# Nanobody variants against a streptococcal DUF4365 domain-containing protein

The target is a DUF4365 domain-containing protein from Streptococcus.

Target sequence: MANNQKTETLGVSHLSTFIDKHELLQSYFDKNDKTPAWDGEIHVLKSSSEKKSEILGKVPVQIKATRQKNDILKSFLLDISDLELYKSNGGVVLFVVWLNEDNGLRDIYYKSLPPLSIKNLLKKSKLKNKSTNKKKLSIQIFKLDEKKMYPML

Starting nanobody, numbered sequentially along the chain: EVQLVESGGGLVQPGGSLRLSCAASGFNFIINSMAWYRQAPGKGRELVAGITFGGSTYYADSVKGRFTISRDNAKNTLYLQMNSLRPEDTAVYYCAAGIIFFGFLAEEFDYWGQGTLVTVSS

Folding the sequences together gives this model.
Amino acid sequence: MANNQKTETLGVSHLSTFIDKHELLQSYFDKNDKTPAWDGEIHVLKSSSEKKSEILGKVPVQIKATRQKNDILKSFLLDISDLELYKSNGGVVLFVVWLNEDNGLRDIYYKSLPPLSIKNLLKKSKLKNKSTNKKKLSIQIFKLDEKKMYPML
Amino acid sequence: EVQLVESGGGLVQPGGSLRLSCAASGFNFIINSMAWYRQAPGKGRELVAGITFGGSTYYADSVKGRFTISRDNAKNTLYLQMNSLRPEDTAVYYCAAGIIFFGFLAEEFDYWGQGTLVTVSS
């Protein structure tokens, strides 16, 4: 429990630093909210001004962190109850922050989960799990490559 | 309900021009990155051009200098200006939208249109 809390706190810190490098993005992450609705927001700005800039939109985010020893992270397990809550609250973007043993950032992964995408994932899950009482769903995630950020800038 | 509706496809001779439009509704257009994909008969779907929420553009090598992607945030519309068209540009063109912070992988787009057919032949 204590190690999981520290892992998640470090994940939030690493992601905030990564997002805030982008001129048109600002992170507003909640460090200790244990409810699964979302861990905060990324604000999309009209201009790169750091002053009173018009906010074009707010992207709800959910942040997870992991210390898995695997060489490749392609998917992440989420509770179906969390997915239902994300859907009912308008969707989230999931980030998964992968930490090294030294608490440094190894990689960041993400998956956009708007309500339609969650509905489709849940429908697919029902077809696979008709005879089992499964409470979790494996979600495909995509590695963030810093080099691919250049089209975003 | 989310909708992406493409228009502007048709038959055109080689060397001609077309302008595709994609009218979007049911989501916050401004914070979405947008893209045009195409699928030729017997081939897989490929990225043609993309434009981020911040206005940065990307083009496939095969269309650089001939195609121009643009967006009008006031009209919630994505455009593709296609000049100097070639027979190999013949395909169904699809509009895509998603909250994509990095890159333009097809699997990262949340919303897709129905497609508009572009045929380039003499």
């Amino acid at each position: 429990m204590a190690n999981n809390q520290k892992t998640e706190t470090l994940g939030v810190s690493h992601l905030s630093t990564f997002i805030d490098k982008h001129e048109l993005l600002q992170s507003y992450f909640d460090k200790n909210d244990k409810t699964p609705a979302w861990d905060g927001e990324i604000h999309v700005l009209k201009s790169s001004s750091e002053k009173k800039s018009e906010i074009l939109g707010k992207v709800p985010v959910q942040i997870k962190a992991t210390r898995q020893k695997n060489d490749i992270l392609k998917s992440f397990l989420l509770d179906i109850s969390d997915l239902e809550l994300y859907k009912s609250n308008g969707g989230v973007v999931l980030f998964v922050v992968w930490l090294n043993e030294d608490n440094g950032l190894r990689d960041i992964y993400y998956k956009s989960l708007p309500p339609l995408s969650i509905k489709n994932l849940l429908k697919k899950s029902k077809l696979k799990n008709k005879s089992t009482n499964k409470k979790k769903l494996s979600i495909q995630i995509f590695k963030l490559d810093e080099k691919k950020m250049y089209p975003m800038l | 309900e989310v909708q992406l509706v493409e228009s502007g496809g048709g038959l055109v001779q080689p060397g001609g021009s077309l302008r595709l439009s994609c009218a979007a509704s049911g989501f916050n257009f401004i914070i979405n990155s947008m893209a045009w994909y195409r699928q030729a008969p017997g081939k897989g779907r490929e990225l043609v051009a993309g434009i981020t929420f911040g206005g940065s553009t990307y083009y496939a090598d095969s269309v650089k200098g001939r195609f121009t992607i643009s967006r009008d945030n006031a009209k919630n519309t994505l455009y593709l200006q296609m000049n100097s068209l070639r027979p190999e540009d013949t395909a169904v063109y699809y509009c895509a939208a998603g909250i994509i912070f990095f890159g333009f992988l097809a699997e990262e787009f949340d919303y897709w249109g129905q497609g508009t057919l572009v045929t380039v032949s003499s």

All structures and outcomes described here are computed, and none comes from a binding measurement.

1. The first candidate makes two substitutions in CDR3, F102H and L105R. In the starting nanobody, F102 lies against the target's F18, L144 and M149, while L105 has no lasting contact. Predicted binding is stronger, and this becomes the running best. H102 hydrogen-bonds to the backbone of target K143 and meets L144, D145 and K148, R105 rests on target F142, and the backbone of binder F101 gains a hydrogen bond to target Y110. Polar side chains may suit this partly charged patch, though neither substitution can be credited alone.

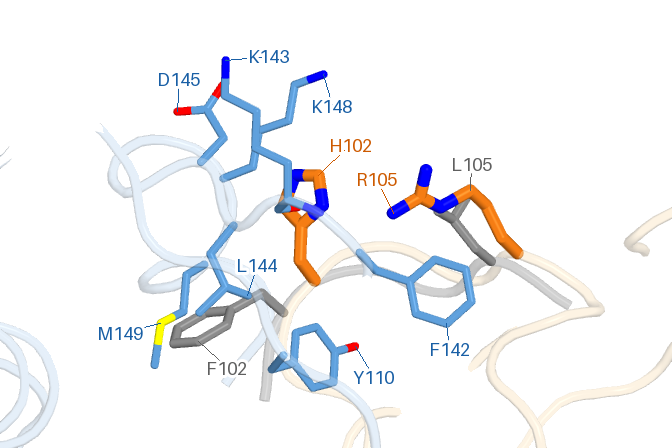
F102H and L105R, with old side chains in gray, new ones in orange and target residues, including F142, K143, L144 and K148, in blue. Only one of the repeated predictions is pictured each time, with dashes for its possible hydrogen bonds; the description keeps to bonds found in a majority of the models.

2. F101L replaces a CDR3 ring that contacts the target's F95, Y110, M149 and L153. This candidate has weaker predicted binding, so F101 stays. Leucine keeps F95, Y110 and the backbone hydrogen bond, but exchanges M149 and L153 for target L144. It probably fills this hydrophobic, partly aromatic site less well than phenylalanine.

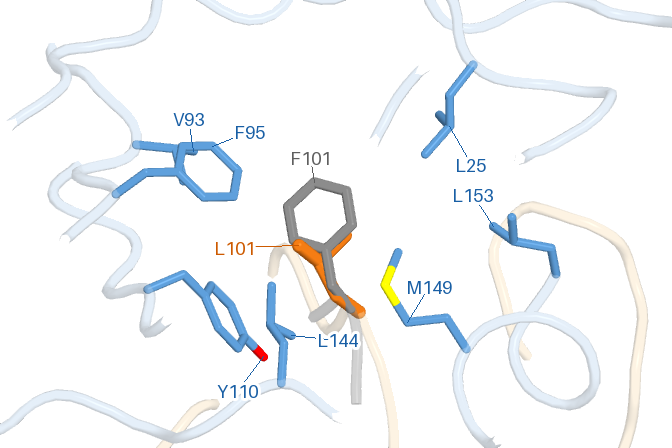
F101L among target residues F95, Y110, L144, M149 and L153.

3. In CDR2, S56D comes with Y58L. Both original residues hydrogen-bond to the backbone of target P151, and Y58 also bonds to the backbone of target M152 and leans on that residue. Predicted binding is essentially unchanged, and the pair is not carried forward. The hydrogen bonds disappear, with D56 only grazing P151 and M152, but L58 still lies against M152. Either those bonds contribute little here or the leucine contact compensates.

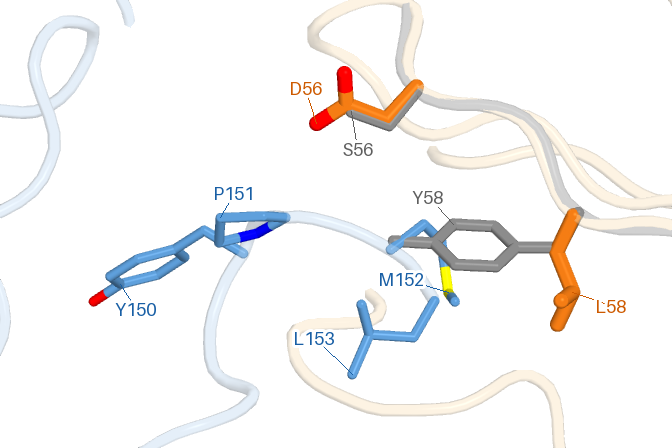
S56D and Y58L beside target residues Y150 to L153.

4. I100L moves a methyl branch on a CDR3 residue that only brushes the target's Y110 and L153. The result is stronger predicted binding and a new running best. L100 settles against target V59, and binder F101 picks up target L144. Meanwhile binder S56 loses its hydrogen bond, and binder H102 its contacts with target L144 and D145. Leucine's shape seems to suit the hydrophobic strand surface well enough to outweigh those losses.

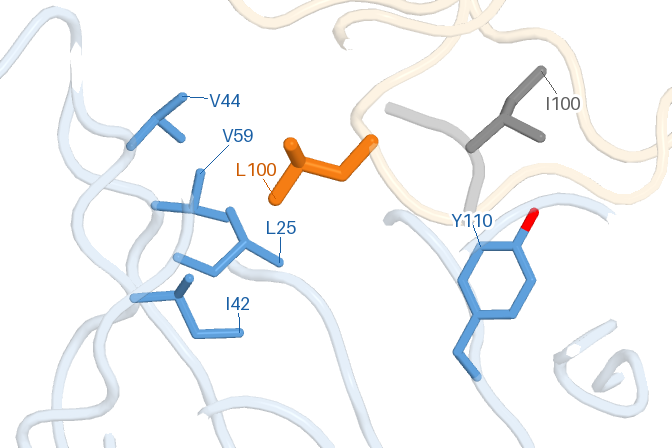
I100L with target residues L25, I42, V44, V59 and Y110.

5. This candidate combines F53L in CDR2 with H102F, a return to the starting residue. F53 sits against the target's H22, L25 and V44, while H102 now only skims target Y110 and K148. Predicted binding is far weaker, and neither substitution is kept. L53 contacts target V44 and L153, and F102 meets target L144 while its backbone bonds to Y110. The nanobody shifts, and its N28 loses a hydrogen bond to the backbone of target L56. Losing the ring at 53 may unseat this side of the interface, but the two effects cannot be separated.

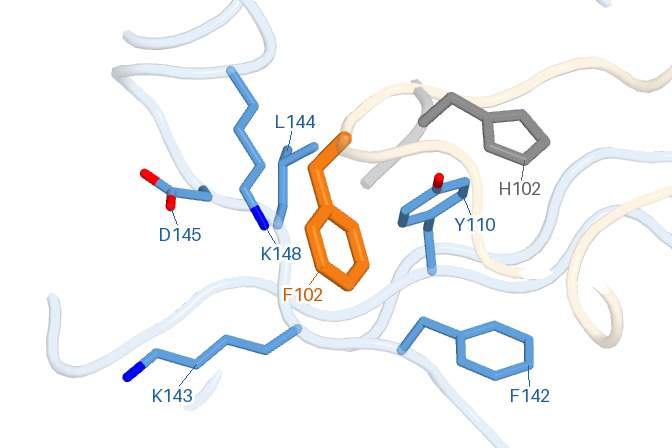
H102F near target residues Y110, F142, L144 and K148.

6. S56L and Y58E are made together. In the running best, S56 is at the fringe of target P151, and Y58 lies along target K148, hydrogen-bonding to its backbone. With much weaker predicted binding, the candidate is set aside. The nanobody cannot be placed reliably on the target, so there are no new contacts to explain the result.

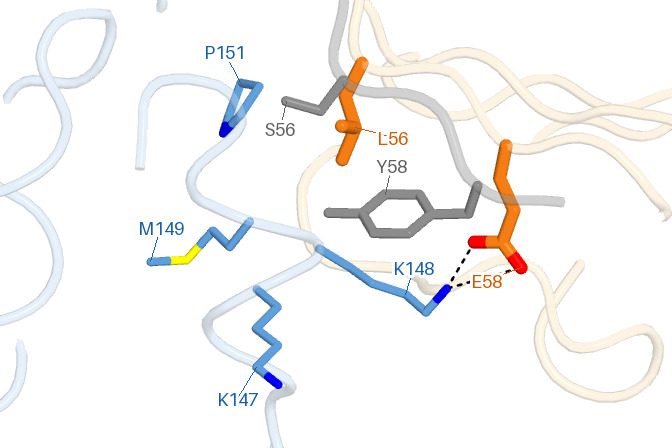
S56L and Y58E with target residues K147, K148, M149 and P151.

7. L100Y puts a phenol ring where leucine touches target V59. Predicted binding becomes far weaker, and L100 remains. Tyrosine reaches the target's V59, P60, V93 and S112, but the nanobody moves: its N28 loses the bond to target L56, its I31 leaves target V44 and its I99 leaves target V93. The larger side chain apparently makes its contacts at the expense of others.

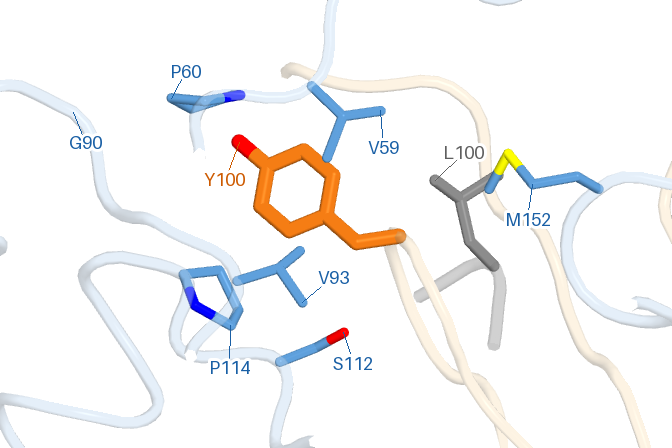
L100Y near target V59, P60, V93 and S112, with the previous binder laid onto the new pose.

8. H102L and R105L place leucines at two lightly engaged positions, where H102 grazes target Y110 and K148 and R105 grazes target F142. The pair gives much weaker predicted binding and is dropped. L102 lies against the target's K148 and M149, L105 just reaches K148, and binder I99 loses target V93. Closer nonpolar contact at 102 does not rescue the pair, perhaps because this edge of the interface prefers polar residues.

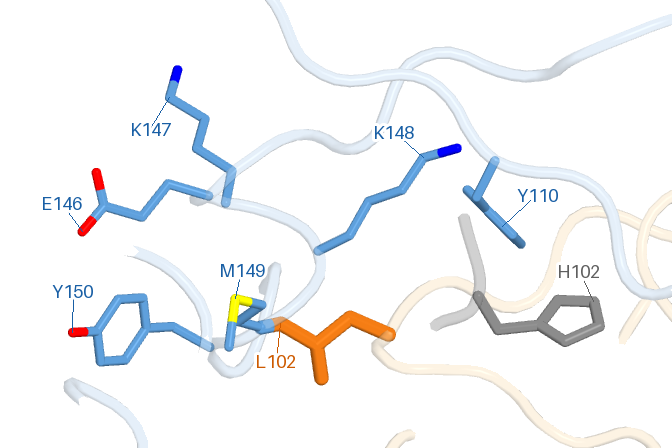
H102L beside target residues Y110, K148 and M149.

9. Next come H102D and E107V, replacing the lightly touching histidine and a CDR3 glutamate that rests on target F142. Predicted binding is far weaker than for the running best, which stands. D102 bonds to the backbone of target D145 and contacts K148, and V107 keeps F142. Binder T52 and F53 gain contacts with target M152 and L153, respectively, while binder N28 loses its hydrogen bond. That loss or the relocated negative charge could be responsible.

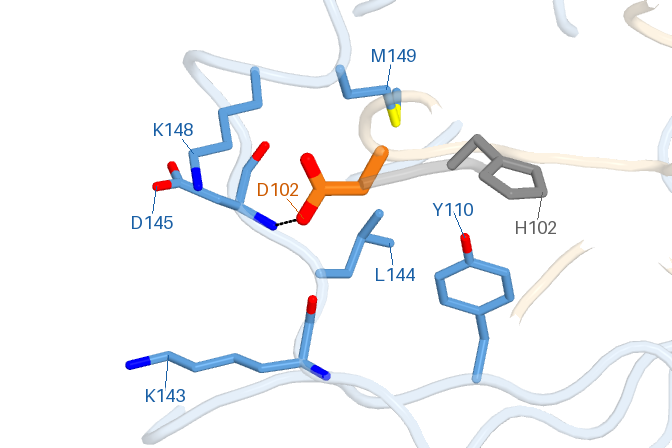
H102D with target residues K143, L144, D145 and K148.

10. R105M alone removes the charge from a side chain that has only a glancing contact with target F142. Predicted binding turns out much weaker, so arginine stays. M105 finds no stable partner, and so small a change in contacts does not explain the outcome. Arginine may matter through longer-range electrostatics or by favoring a solvent-facing arrangement of the loop.

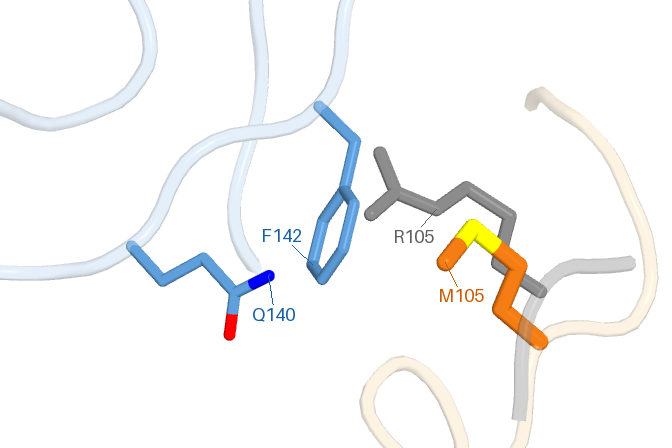
R105M with target residues Q140 and F142.

11. H102N is paired with E108V in CDR3. H102 skims target Y110 and K148, whereas E108 hydrogen-bonds to Y110 and lies against both it and target F142. This candidate is far weaker in predicted binding and is not retained. N102 bonds to the backbone of target K143 and touches L144. V108 keeps the aromatic neighbors but cannot make the hydrogen bond, the pose changes, and binder I99 leaves target V93. The missing glutamate bond is a plausible cause, although it is not tested alone.

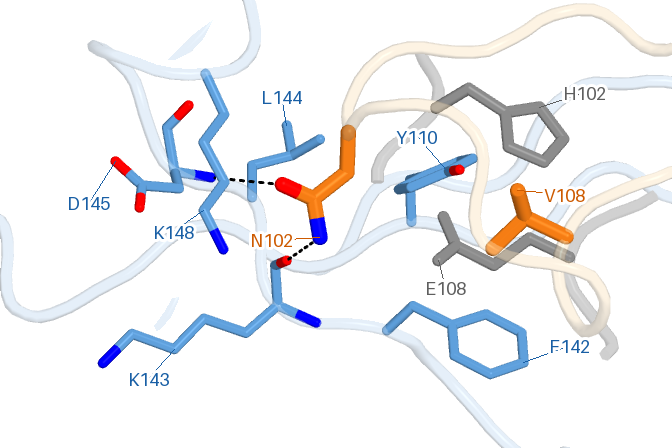
H102N and E108V near target residues Y110, F142, K143 and L144.

12. Y58Q exchanges the ring that lies along target K148, and bonds to its backbone, for a flexible amide. Much weaker predicted binding follows, and Y58 is kept. Glutamine makes no persistent contact with the target. It can form hydrogen bonds, but probably lacks the reach and nonpolar surface that tyrosine offers the lysine.

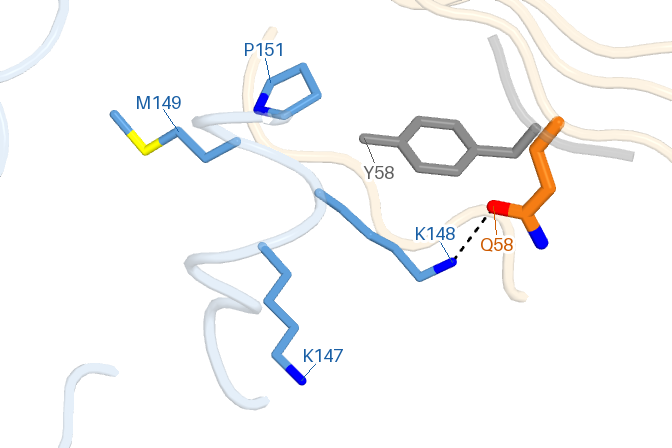
Y58Q with target residues K147, K148, M149 and P151.

13. I99F and Y111R alter opposite ends of CDR3. I99 contacts the target's V59 and V93, and binder Y111 brushes target P114. Predicted binding is far weaker, leaving the running best as it is. F99 holds V93 but not V59, R111 has no settled contact, and binder F53 gains target L153. A ring may fit the valines less well than isoleucine does, though the arginine could also contribute.

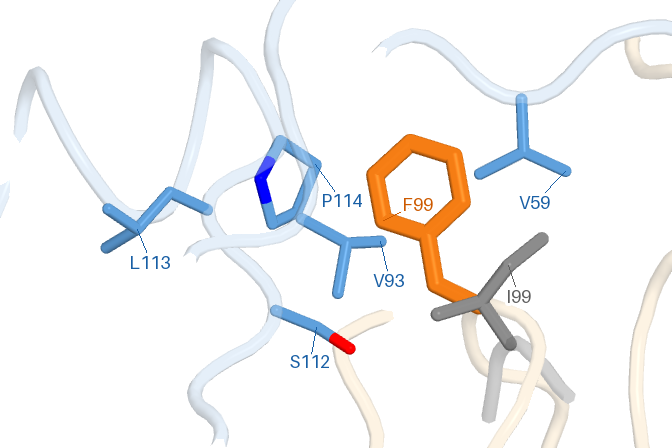
I99F near target residues V59, V93, S112 and P114.

14. Y58K puts a lysine in place of the tyrosine that engages target K148. The substitution makes predicted binding much weaker and is not adopted. K58 has no lasting contact, and binder I99 loses target V93. Repulsion from the target's lysines is possible, but neutral glutamine also fares poorly, so loss of the tyrosine's contacts is the simpler reading.

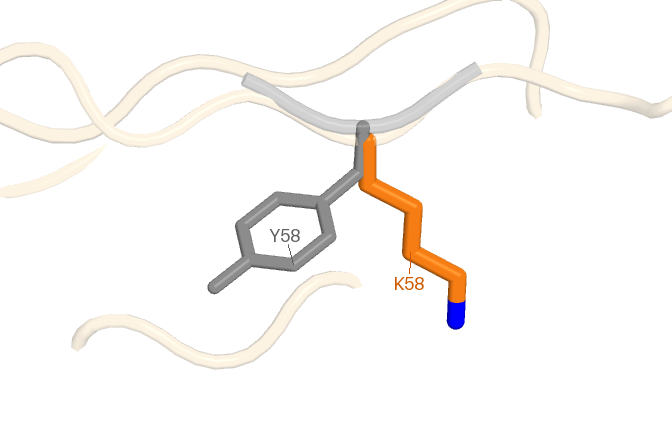
Y58K, with the previous binder laid onto the new pose and no target residue near enough to draw.

15. L100F replaces the leucine on target V59 with a purely hydrocarbon ring. Predicted binding comes out far weaker, and leucine is retained. F100 contacts the target's L25, V44 and V59, while binder I99 loses target V93, as it does with tyrosine at 100. Both results suggest that aromatic bulk here disturbs the neighboring residue's fit.

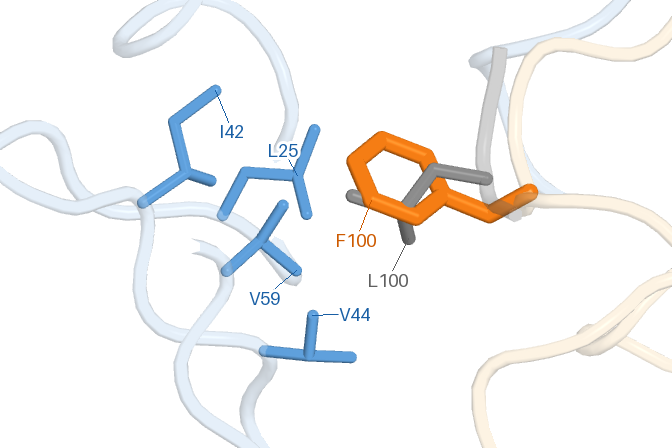
L100F among target residues L25, I42, V44 and V59.

The best design overall is candidate 4, carrying I100L, F102H and L105R. Its predicted binding is far stronger than that of the starting nanobody, and its interface is modelled with moderate confidence.

Final sequence: EVQLVESGGGLVQPGGSLRLSCAASGFNFIINSMAWYRQAPGKGRELVAGITFGGSTYYADSVKGRFTISRDNAKNTLYLQMNSLRPEDTAVYYCAAGILFHGFRAEEFDYWGQGTLVTVSS

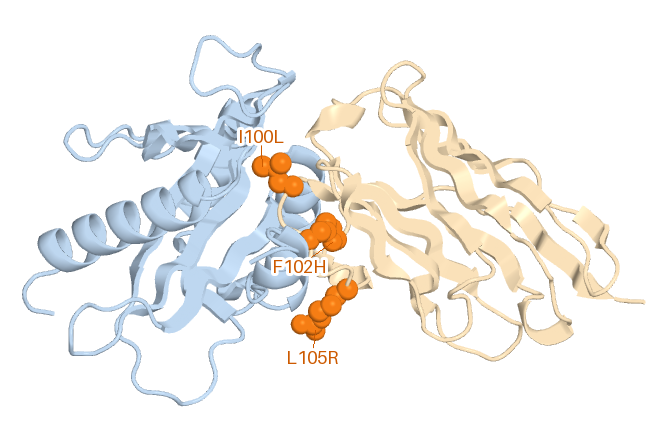
The final complex, with the target in pale blue, the nanobody in pale orange and side chains that differ from the start as orange spheres.

The predictions favor a hydrophobic CDR3 core of closely matched size. Binder I99 and L100 cover target V59, with I99 also reaching V93, and binder F101 sits among the target's I19, L25, I42, F95, Y110, L144 and M149. Leucine is preferred to isoleucine at 100, and phenylalanine to leucine at 101.

Around that core, the favored design is more polar. Arginine is preferred at 105 despite its slight contact, and histidine is retained at 102, although that position is never varied alone. Binder E107 rests on target F142, while binder E108 and D110 hydrogen-bond to target Y110 and S112, respectively. In CDR1, N28, I30 and I31 gather around target L56. In CDR2, F53 covers target H22, L25 and V44, and Y58 engages target K148. Position 58 appears to need nonpolar surface, since leucine is tolerated there alongside S56D in an earlier background.

The predictions argue against aromatic rings at 100, glutamine or lysine at 58 and methionine at 105. They also disfavor candidates that gain local contacts while pulling binder N28 off target L56 or binder I99 off target V93.